# Tuning a minibinder against acetolactate synthase

The starting design is a 93-residue minibinder that lays its first helix, nearby loops and fourth strand against a largely β-sheet surface of acetolactate synthase from Eubacteriales. Every gain, loss or lack of change described here is a computational estimate, and the structures are likewise computed rather than measured.

Target sequence, possibly one domain of the enzyme: MIIKQLSVFVENKKGKLGFITEKLAENDVDISALSLADTTDFGVLRLIVDKPDVAYRALMESGVVVRISDVVAVAMDDVPGGVSSALKVLNDKDIGIEYVYACVGKTPGKALMVIKPDELDRAEAELYQAGYGKISPADIYRI

Starting binder: GLKEYAERIKETLKLVFEEDVEIIYAKEISENVYHFIVEIYLDPGEPGNLVAAIVKVENGKLSPKLYQPEYYTEEEREEIIEKYKKLAEEENQ

This is the structural model for those sequences.
């Protein structure tokens, strides 16, 4: 399933992650997944949220540099090897993977993963054909 | 130096925006303070965006501050660039 992600620039200053999460909470934005890609000089916070347009506007208006982009969400049985099997589908089709991170699933027995592939629509189609298309918004977001 | 820091800022912007970027302006505006203006195409078929960065360097560590992207018409591009240069110099007095 193709979903929206926020990519947020995080300065290397104390309290910046706290500020971002507080701003989201003030706007009733629920976070389903986050991943911090930290470098020597800065961080990139990647977020899956229930209200991406609200989150984008709130952060932008607070002077935070943010982008909305598309990523693929997949659900699998919560067992050893589940992540490896999903990634193998893409690798076998020569679809590059830029990054992956876990999402806290709302459905017991399901593991959720966010994937940024270099070919978005192909990746979704291949994952769907391989049986990873049994995912709905209720698996990801708080209703 | 300037060239090394320019490359590190390119990588920063690639990670945030997930697009290739082009540095169109780079200058050390005071001791260990660098100003970059970067051009990015965020949306297919849309005008480009300009991103300003002010980068302070201490012991080889970059502390970048990014400003929100501004897209432009061709008529506006040079005006936005000159605006960024003026603001960067005023802020780093």
């Amino acid at each position: 399933m193709i979903i929206k992600q926020l990519s947020v620039f995080v300065e290397n200053k104390k309290g910046k992650l706290g500020f971002i999460t507080e701003k989201l909470a003030e706007n009733d934005v629920d976070i389903s997944a986050l991943s911090l890609a930290d470098t020597t000089d800065f961080g990139v916070l990647r977020l899956i949220v229930d209200k991406p347009d609200v989150a984008y506007r709130a952060l932008m208006e607070s002077g935070v540099v943010v982008r909305i982009s598309d990523v693929v969400a997949v659900a699998m049985d919560d067992v050893p090897g589940g992540v490896s099997s999903a990634l193998k589908v893409l690798n076998d089709k020569d679809i590059g993977i830029e990054y992956v991170y876990a999402c806290v699933g709302k459905t017991p027995g399901k593991a959720l993963m966010v994937i940024k592939p270099d070919e978005l629509d192909r990746a979704e189609a291949e994952l769907y054909q391989a049986g990873y298309g049994k995912i709905s918004p209720a698996d990801i977001y708080r209703i | 130096g300037l060239k090394e820091y320019a490359e590190r800022i390119k990588e920063t912007l690639k990670l945030v925006f997930e697009e290739d970027v082009e540095i169109i302006y780079a200058k050390e505006i005071s001791e260990n303070v660098y100003h970059f203006i970067v051009e990015i195409y965020l949306d297919p078929g849309e005008p480009g965006n300009l991103v300003a960065a002010i980068v302070k360097v201490e012991n080889g560590k970059l502390s970048p501050k990014l400003y929100q992207p501004e897209y432009y018409t061709e008529e506006e591009r040079e005006e936005i660039i000159e605006k960024y240069k003026k603001l960067a110099e005023e802020e780093n007095q």

The binder's Thr12, Leu15 and Val16 cover a hydrophobic patch formed by target Phe9 and Phe42, while its Phe17 rests on target Val65 and Arg67. Around them, binder Arg8, Glu18 and Glu19 form salt bridges with target Asp41, Lys116 and Arg67, respectively. Each candidate is made from, and compared with, the best design so far, called the baseline.

## 1. E18F, P64I, K65W and Y67L

With E18F, P64I, K65W and Y67L, the candidate is predicted to bind far worse, and the starting design remains the baseline. Binder Glu18 normally pairs with target Lys116 and hydrogen-bonds to target Tyr99; a phenylalanine side chain can do neither. That is a plausible cost, but binder Pro64, which sits against target Phe9 and Asp41, also changes, and no reliable pose emerges to show what happens.

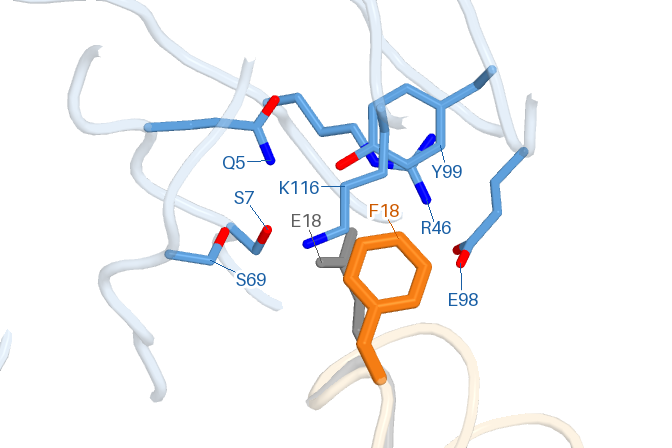
E18F is overlaid on the earlier pose near target Tyr99 and Lys116, with the old side chain gray, the new one orange and target residues blue. Dashes in these pictures mark polar contacts in a single prediction; the text goes by what most predictions agree on, which may be fewer bonds.

## 2. F17T, E19D and Q68F

The candidate carrying F17T, E19D and Q68F is predicted to bind worse and is dropped. The smaller Thr17 loses the hold on target Val65 and Arg67, and the shorter Asp19 makes no salt bridge to that arginine. The binder shifts, with its Phe68 on target Phe9, Glu11 and Val65 and its Arg8 parted from target Asp41. The new packing apparently cannot repay these losses.

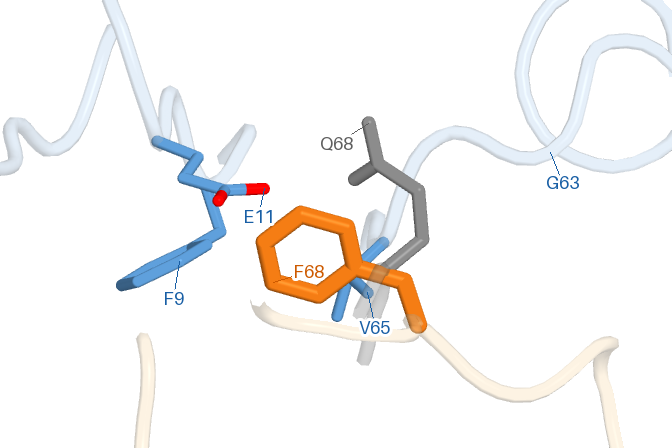
Q68F is shown near target Phe9, Glu11 and Val65, with the old binder laid onto the new pose.

## 3. T12F

T12F alone makes predicted binding worse, so threonine stays. Binder Thr12 fits against target Phe9 and Phe42, and another aromatic ring might seem a natural partner for them. Yet the candidate cannot be placed with confidence, suggesting too little room beneath the helix.

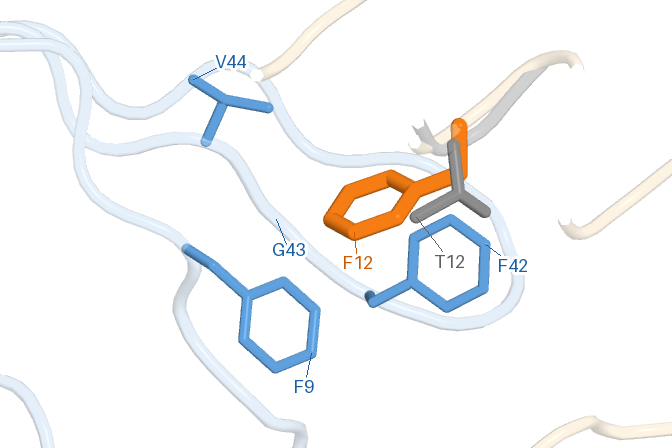
T12F is shown beside target Phe9, Phe42, Gly43 and Val44.

## 4. E11K, L50I and P64A

Together, E11K, L50I and P64A give a design that is predicted to bind better, and all three enter the baseline. Binder positions 11 and 50 make no lasting target contact before or after. Where Pro64 lay on target Phe9 and Asp41, Ala64 meets target Phe42. The helix gains packing too, with binder Ile9 on target Phe42 and binder Val16 on target Ser7 and Val44, although a backbone hydrogen bond to target Asp41 is lost. Removing the rigid proline may let the helix settle, but no mutation is tested alone.

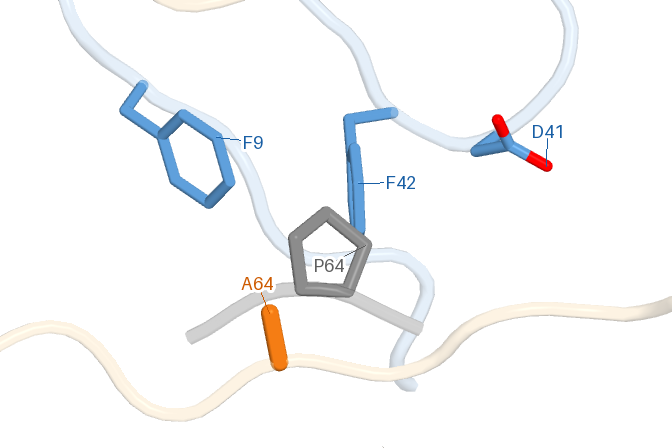
P64A is shown with target Phe9, Asp41 and Phe42.

## 5. E76K

E76K leaves predicted binding about the same and is not kept. This position on the binder's second helix does not engage the target with either charge, which probably explains the indifference.

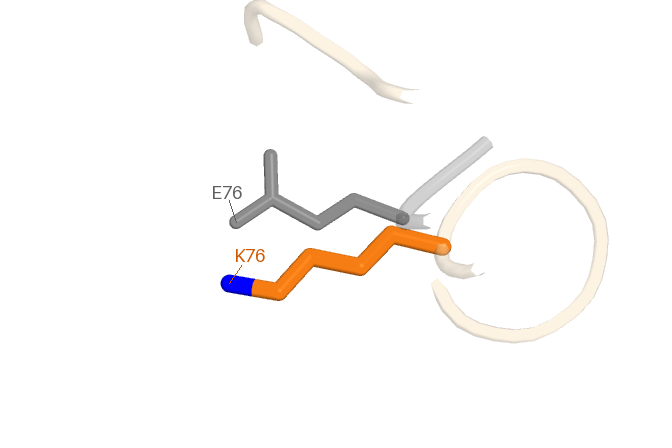
E76K is shown with no target residue near enough to draw.

## 6. E18D, L42M and L66I

Predicted binding is worse with E18D, L42M and L66I, so the baseline stands. Binder Met42 gains packing on target Arg67, and binder Ile66 keeps the leucine's partners. Asp18 still pairs with target Lys116, but loses the hydrogen bonds to target Ser69 and Tyr99 and lies near the like charge of target Glu98. Side-chain length may therefore matter here as well as charge.

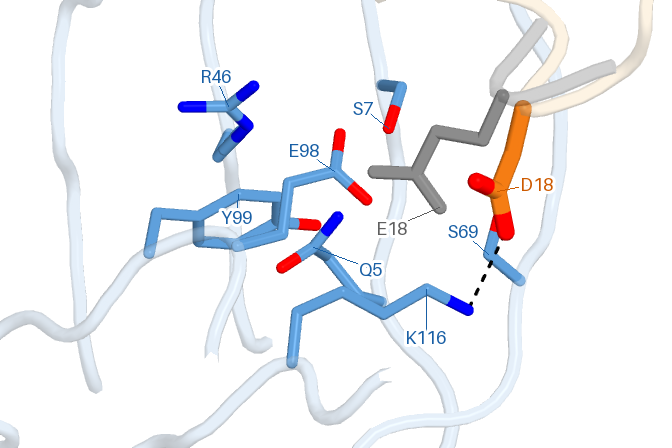
E18D is shown among target Ser69, Glu98, Tyr99 and Lys116.

## 7. I23V, D43E and L66V

A design with I23V, D43E and L66V is predicted to bind about as well as the baseline and does not replace it. Binder positions 23 and 43 stay out of the interface. The binder's new Val66 still reaches target Phe9 and Val65, so a smaller hydrophobic side chain seems sufficient.

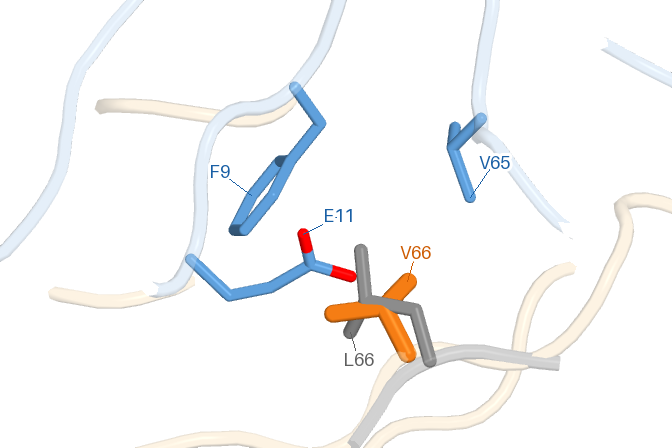
L66V is shown near target Phe9, Glu11 and Val65.

## 8. V16H, L42Q and S63V

After V16H, L42Q and S63V, the binder is predicted to bind worse, and the mutations are discarded. His16 touches more of the sheet than valine did and hydrogen-bonds to target Ser7 and Arg67. Meanwhile, binder Phe17, Glu19 and Gln68 lose their contacts with target Val65, Arg67 and Met60, respectively. A bulkier, polar residue may be costly to bury and may displace its neighbours. Extra contacts need not make a better interface.

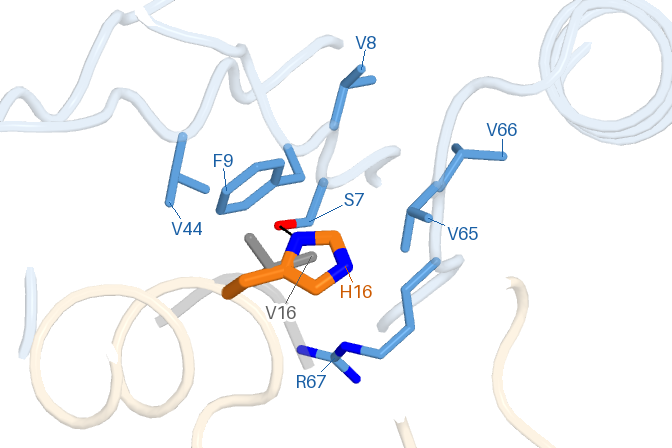
V16H is shown with target Ser7, Phe9, Val44 and Arg67.

## 9. L2K

Predicted binding is essentially unchanged by L2K, and leucine is retained. Neither residue makes steady target contact from the start of the binder's first helix, so the added charge presumably has little to act on.

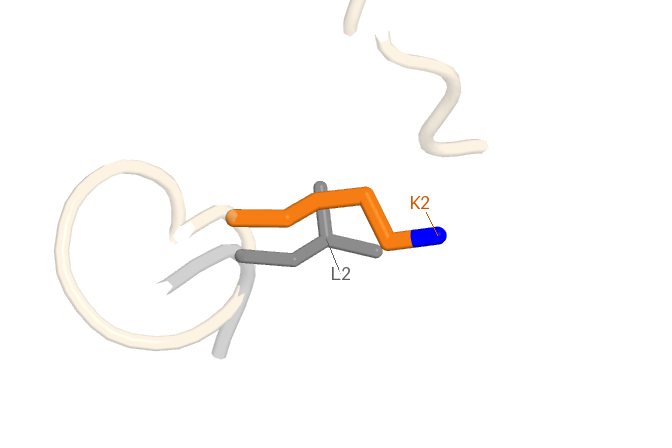
L2K is shown without any target residue in drawing range.

## 10. L13I, V16N, E18S and E19D

L13I, V16N, E18S and E19D yield a candidate predicted to bind far worse, and none is adopted. Without a trustworthy pose, only the old contacts offer clues. Asparagine puts a polar amide where binder Val16 covered target Phe9 and Val44, serine removes the charge that paired with target Lys116, and aspartate shortens the reach toward target Arg67. Any of these could contribute.

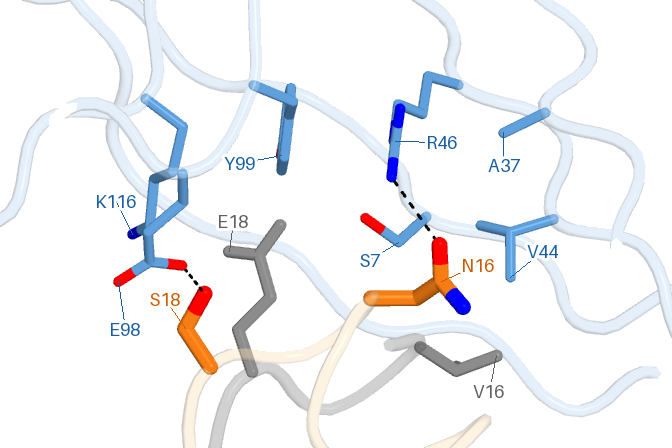
V16N and E18S are shown near target Ser7, Val44, Tyr99 and Lys116.

## 11. N32R, D43E and L66V

Combining N32R, D43E and L66V makes no clear difference to predicted binding, leaving the baseline in place. Binder loop positions 32 and 43 have no steady target partners. As in candidate 7, valine preserves the packing on target Phe9 and Val65.

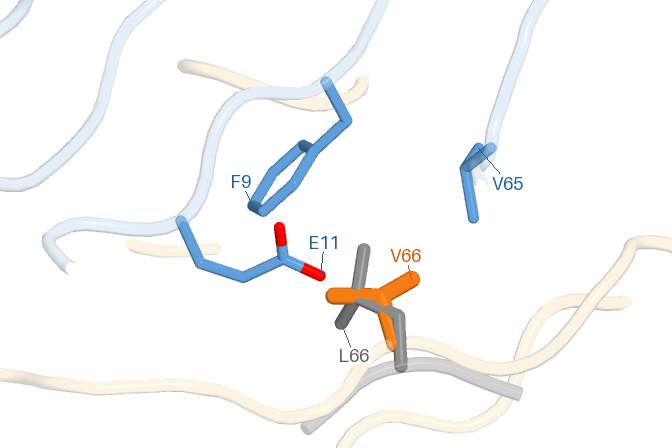
L66V is shown alongside target Phe9, Glu11 and Val65.

## 12. V21L, A26E, D43E and V55I

With V21L, A26E, D43E and V55I, the candidate is predicted to bind far better and becomes the baseline. None of these residues holds a target contact before or after. Elsewhere, binder Tyr5 now lies against target Asp41 and Phe42, and binder Arg8 joins it on Phe42. Binder Glu19 loses its salt bridge, and binder Leu62 and Ala64 lose packing. Changes within the binder may adjust how its helix is presented, but the contacts do not reveal which mutations are responsible.

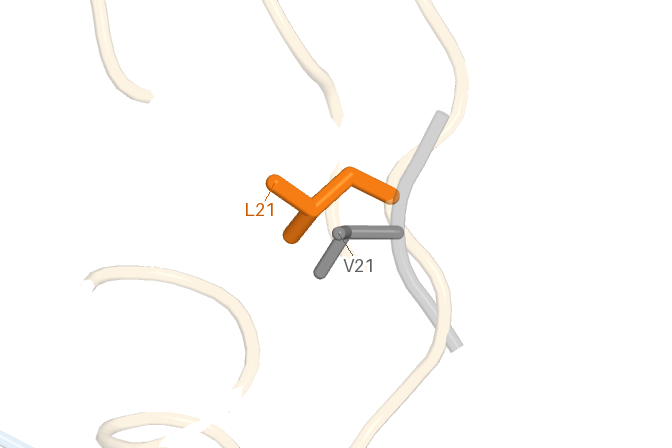
V21L is shown with no target residue close enough to include.

## 13. V16I, F17L and S63V

V16I, F17L and S63V make predicted binding far worse and are set aside. Binder Ile16 adds contact with target Val8, while position 63 had only grazed the target. Binder Leu17 keeps the backbone hydrogen bond to target Arg67 but no longer nestles against it or target Val65. Binder Glu18 also loses its hydrogen bond to target Tyr99. As in candidate 2, the flat phenylalanine ring may be hard to replace, although other mutations accompany its loss both times.

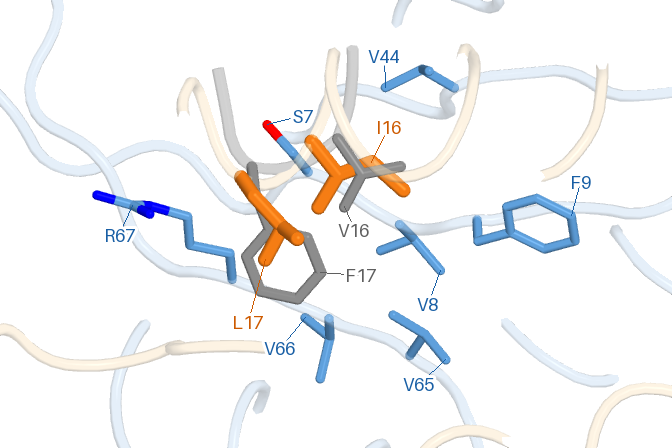
V16I and F17L are shown with target Val8, Phe9, Val65 and Arg67.

## 14. T12S, A64S and Q68R

The design bearing T12S, A64S and Q68R is predicted to bind far worse, so the baseline holds. Lacking threonine's methyl group, binder Ser12 keeps target Phe9 but loses Phe42 and Gly43. Binder Arg68 still lies on target Met60 and Val65, but without glutamine's hydrogen bond to the backbone of target Val66. Binder position 64 remains marginal, while binder Glu18 loses its polar links to target Tyr99 and Lys116. Small local losses may be loosening the wider interface.

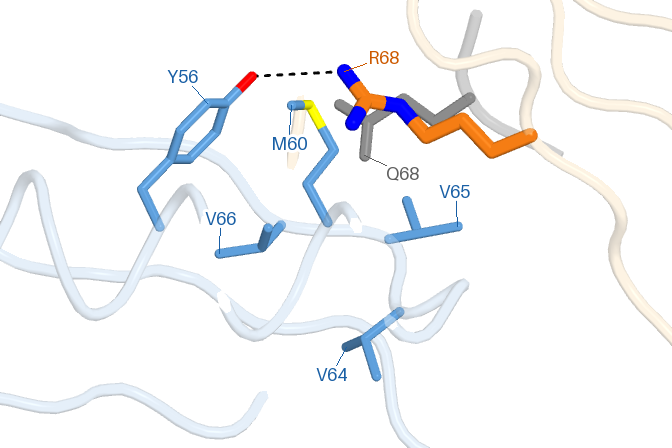
Q68R is shown near target Met60, Val65 and Val66.

## 15. F17W, E18R, E19K and L66I

Introducing F17W, E18R, E19K and L66I gives far worse predicted binding, and nothing is carried forward. No dependable pose is found. Two acidic binder residues become positive near target Lys116 and Arg67, so repulsion is a likely contributor. Tryptophan may also be too large for the site that binder Phe17 occupied.

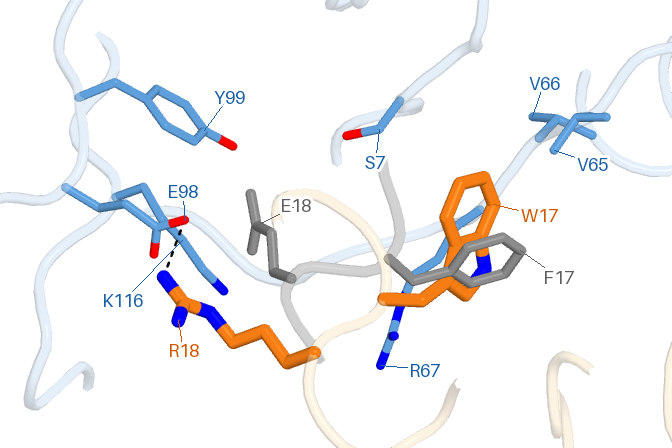
E18R and F17W are shown among target Val65, Arg67, Tyr99 and Lys116.

## 16. L66V

With L66V alone, the candidate is predicted to bind better and becomes the baseline. Binder Val66 stays on target Phe9 but releases target Val65, and binder Glu18 gains a salt bridge to target Arg67. The smaller side chain may permit a slightly different seating. Candidates 7 and 11 included this mutation and were neutral, so its benefit seems to depend on the rest of the sequence.

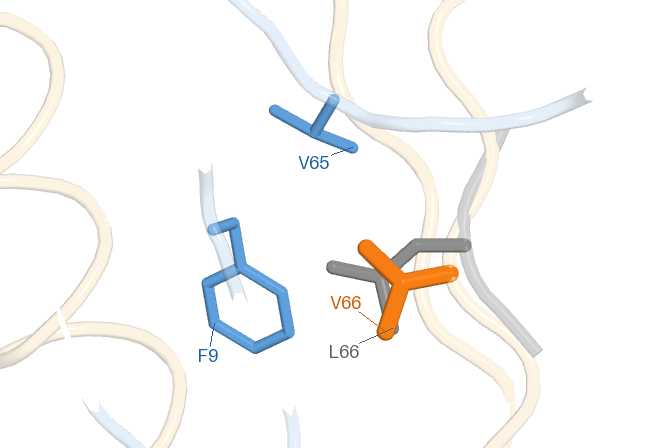
L66V is shown beside target Phe9 and Val65.

## The resulting design

Candidate 16 is the best overall and is predicted to bind far better than the start, with a confidently modelled interface. It carries E11K, V21L, A26E, D43E, L50I, V55I, P64A and L66V.

Final binder: GLKEYAERIKKTLKLVFEEDLEIIYEKEISENVYHFIVEIYLEPGEPGNIVAAIIKVENGKLSAKVYQPEYYTEEEREEIIEKYKKLAEEENQ

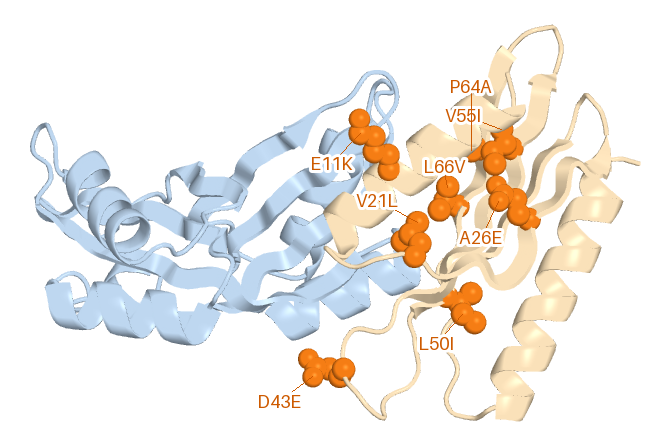
The whole final complex shows the target in pale blue and the binder in pale orange, with side chains that differ from the start as orange spheres.

## What this target wants from a binder

The predictions favor a helix fitted closely over target Phe9, Phe42 and Val44. Compact, β-branched side chains suit its centre, at binder Thr12 and Val16, surrounded by packing from Tyr5, Ile9, Leu13 and Leu15. Beside the helix, they favor a small hydrophobic residue such as valine at binder position 66.

Further along the surface, they favor phenylalanine at binder position 17 against target Val65 and Arg67, and glutamate at 18 to reach target Arg67, Tyr99 and Lys116. Binder Arg8 supplies a positive partner for target Asp41, and binder Gln68 combines packing on target Met60 with a hydrogen bond to the target backbone.

They argue against an aromatic ring at binder position 12. Less certainly, because these mutations come in groups, they disfavor serine there, polar residues at 16, replacing the phenylalanine at 17 or the glutamine at 68, and shortening, neutralizing or reversing the acid at 18. Isolated charge changes away from the interface do little. Even so, positions without target contacts deserve attention, since the largest predicted gain comes entirely from them.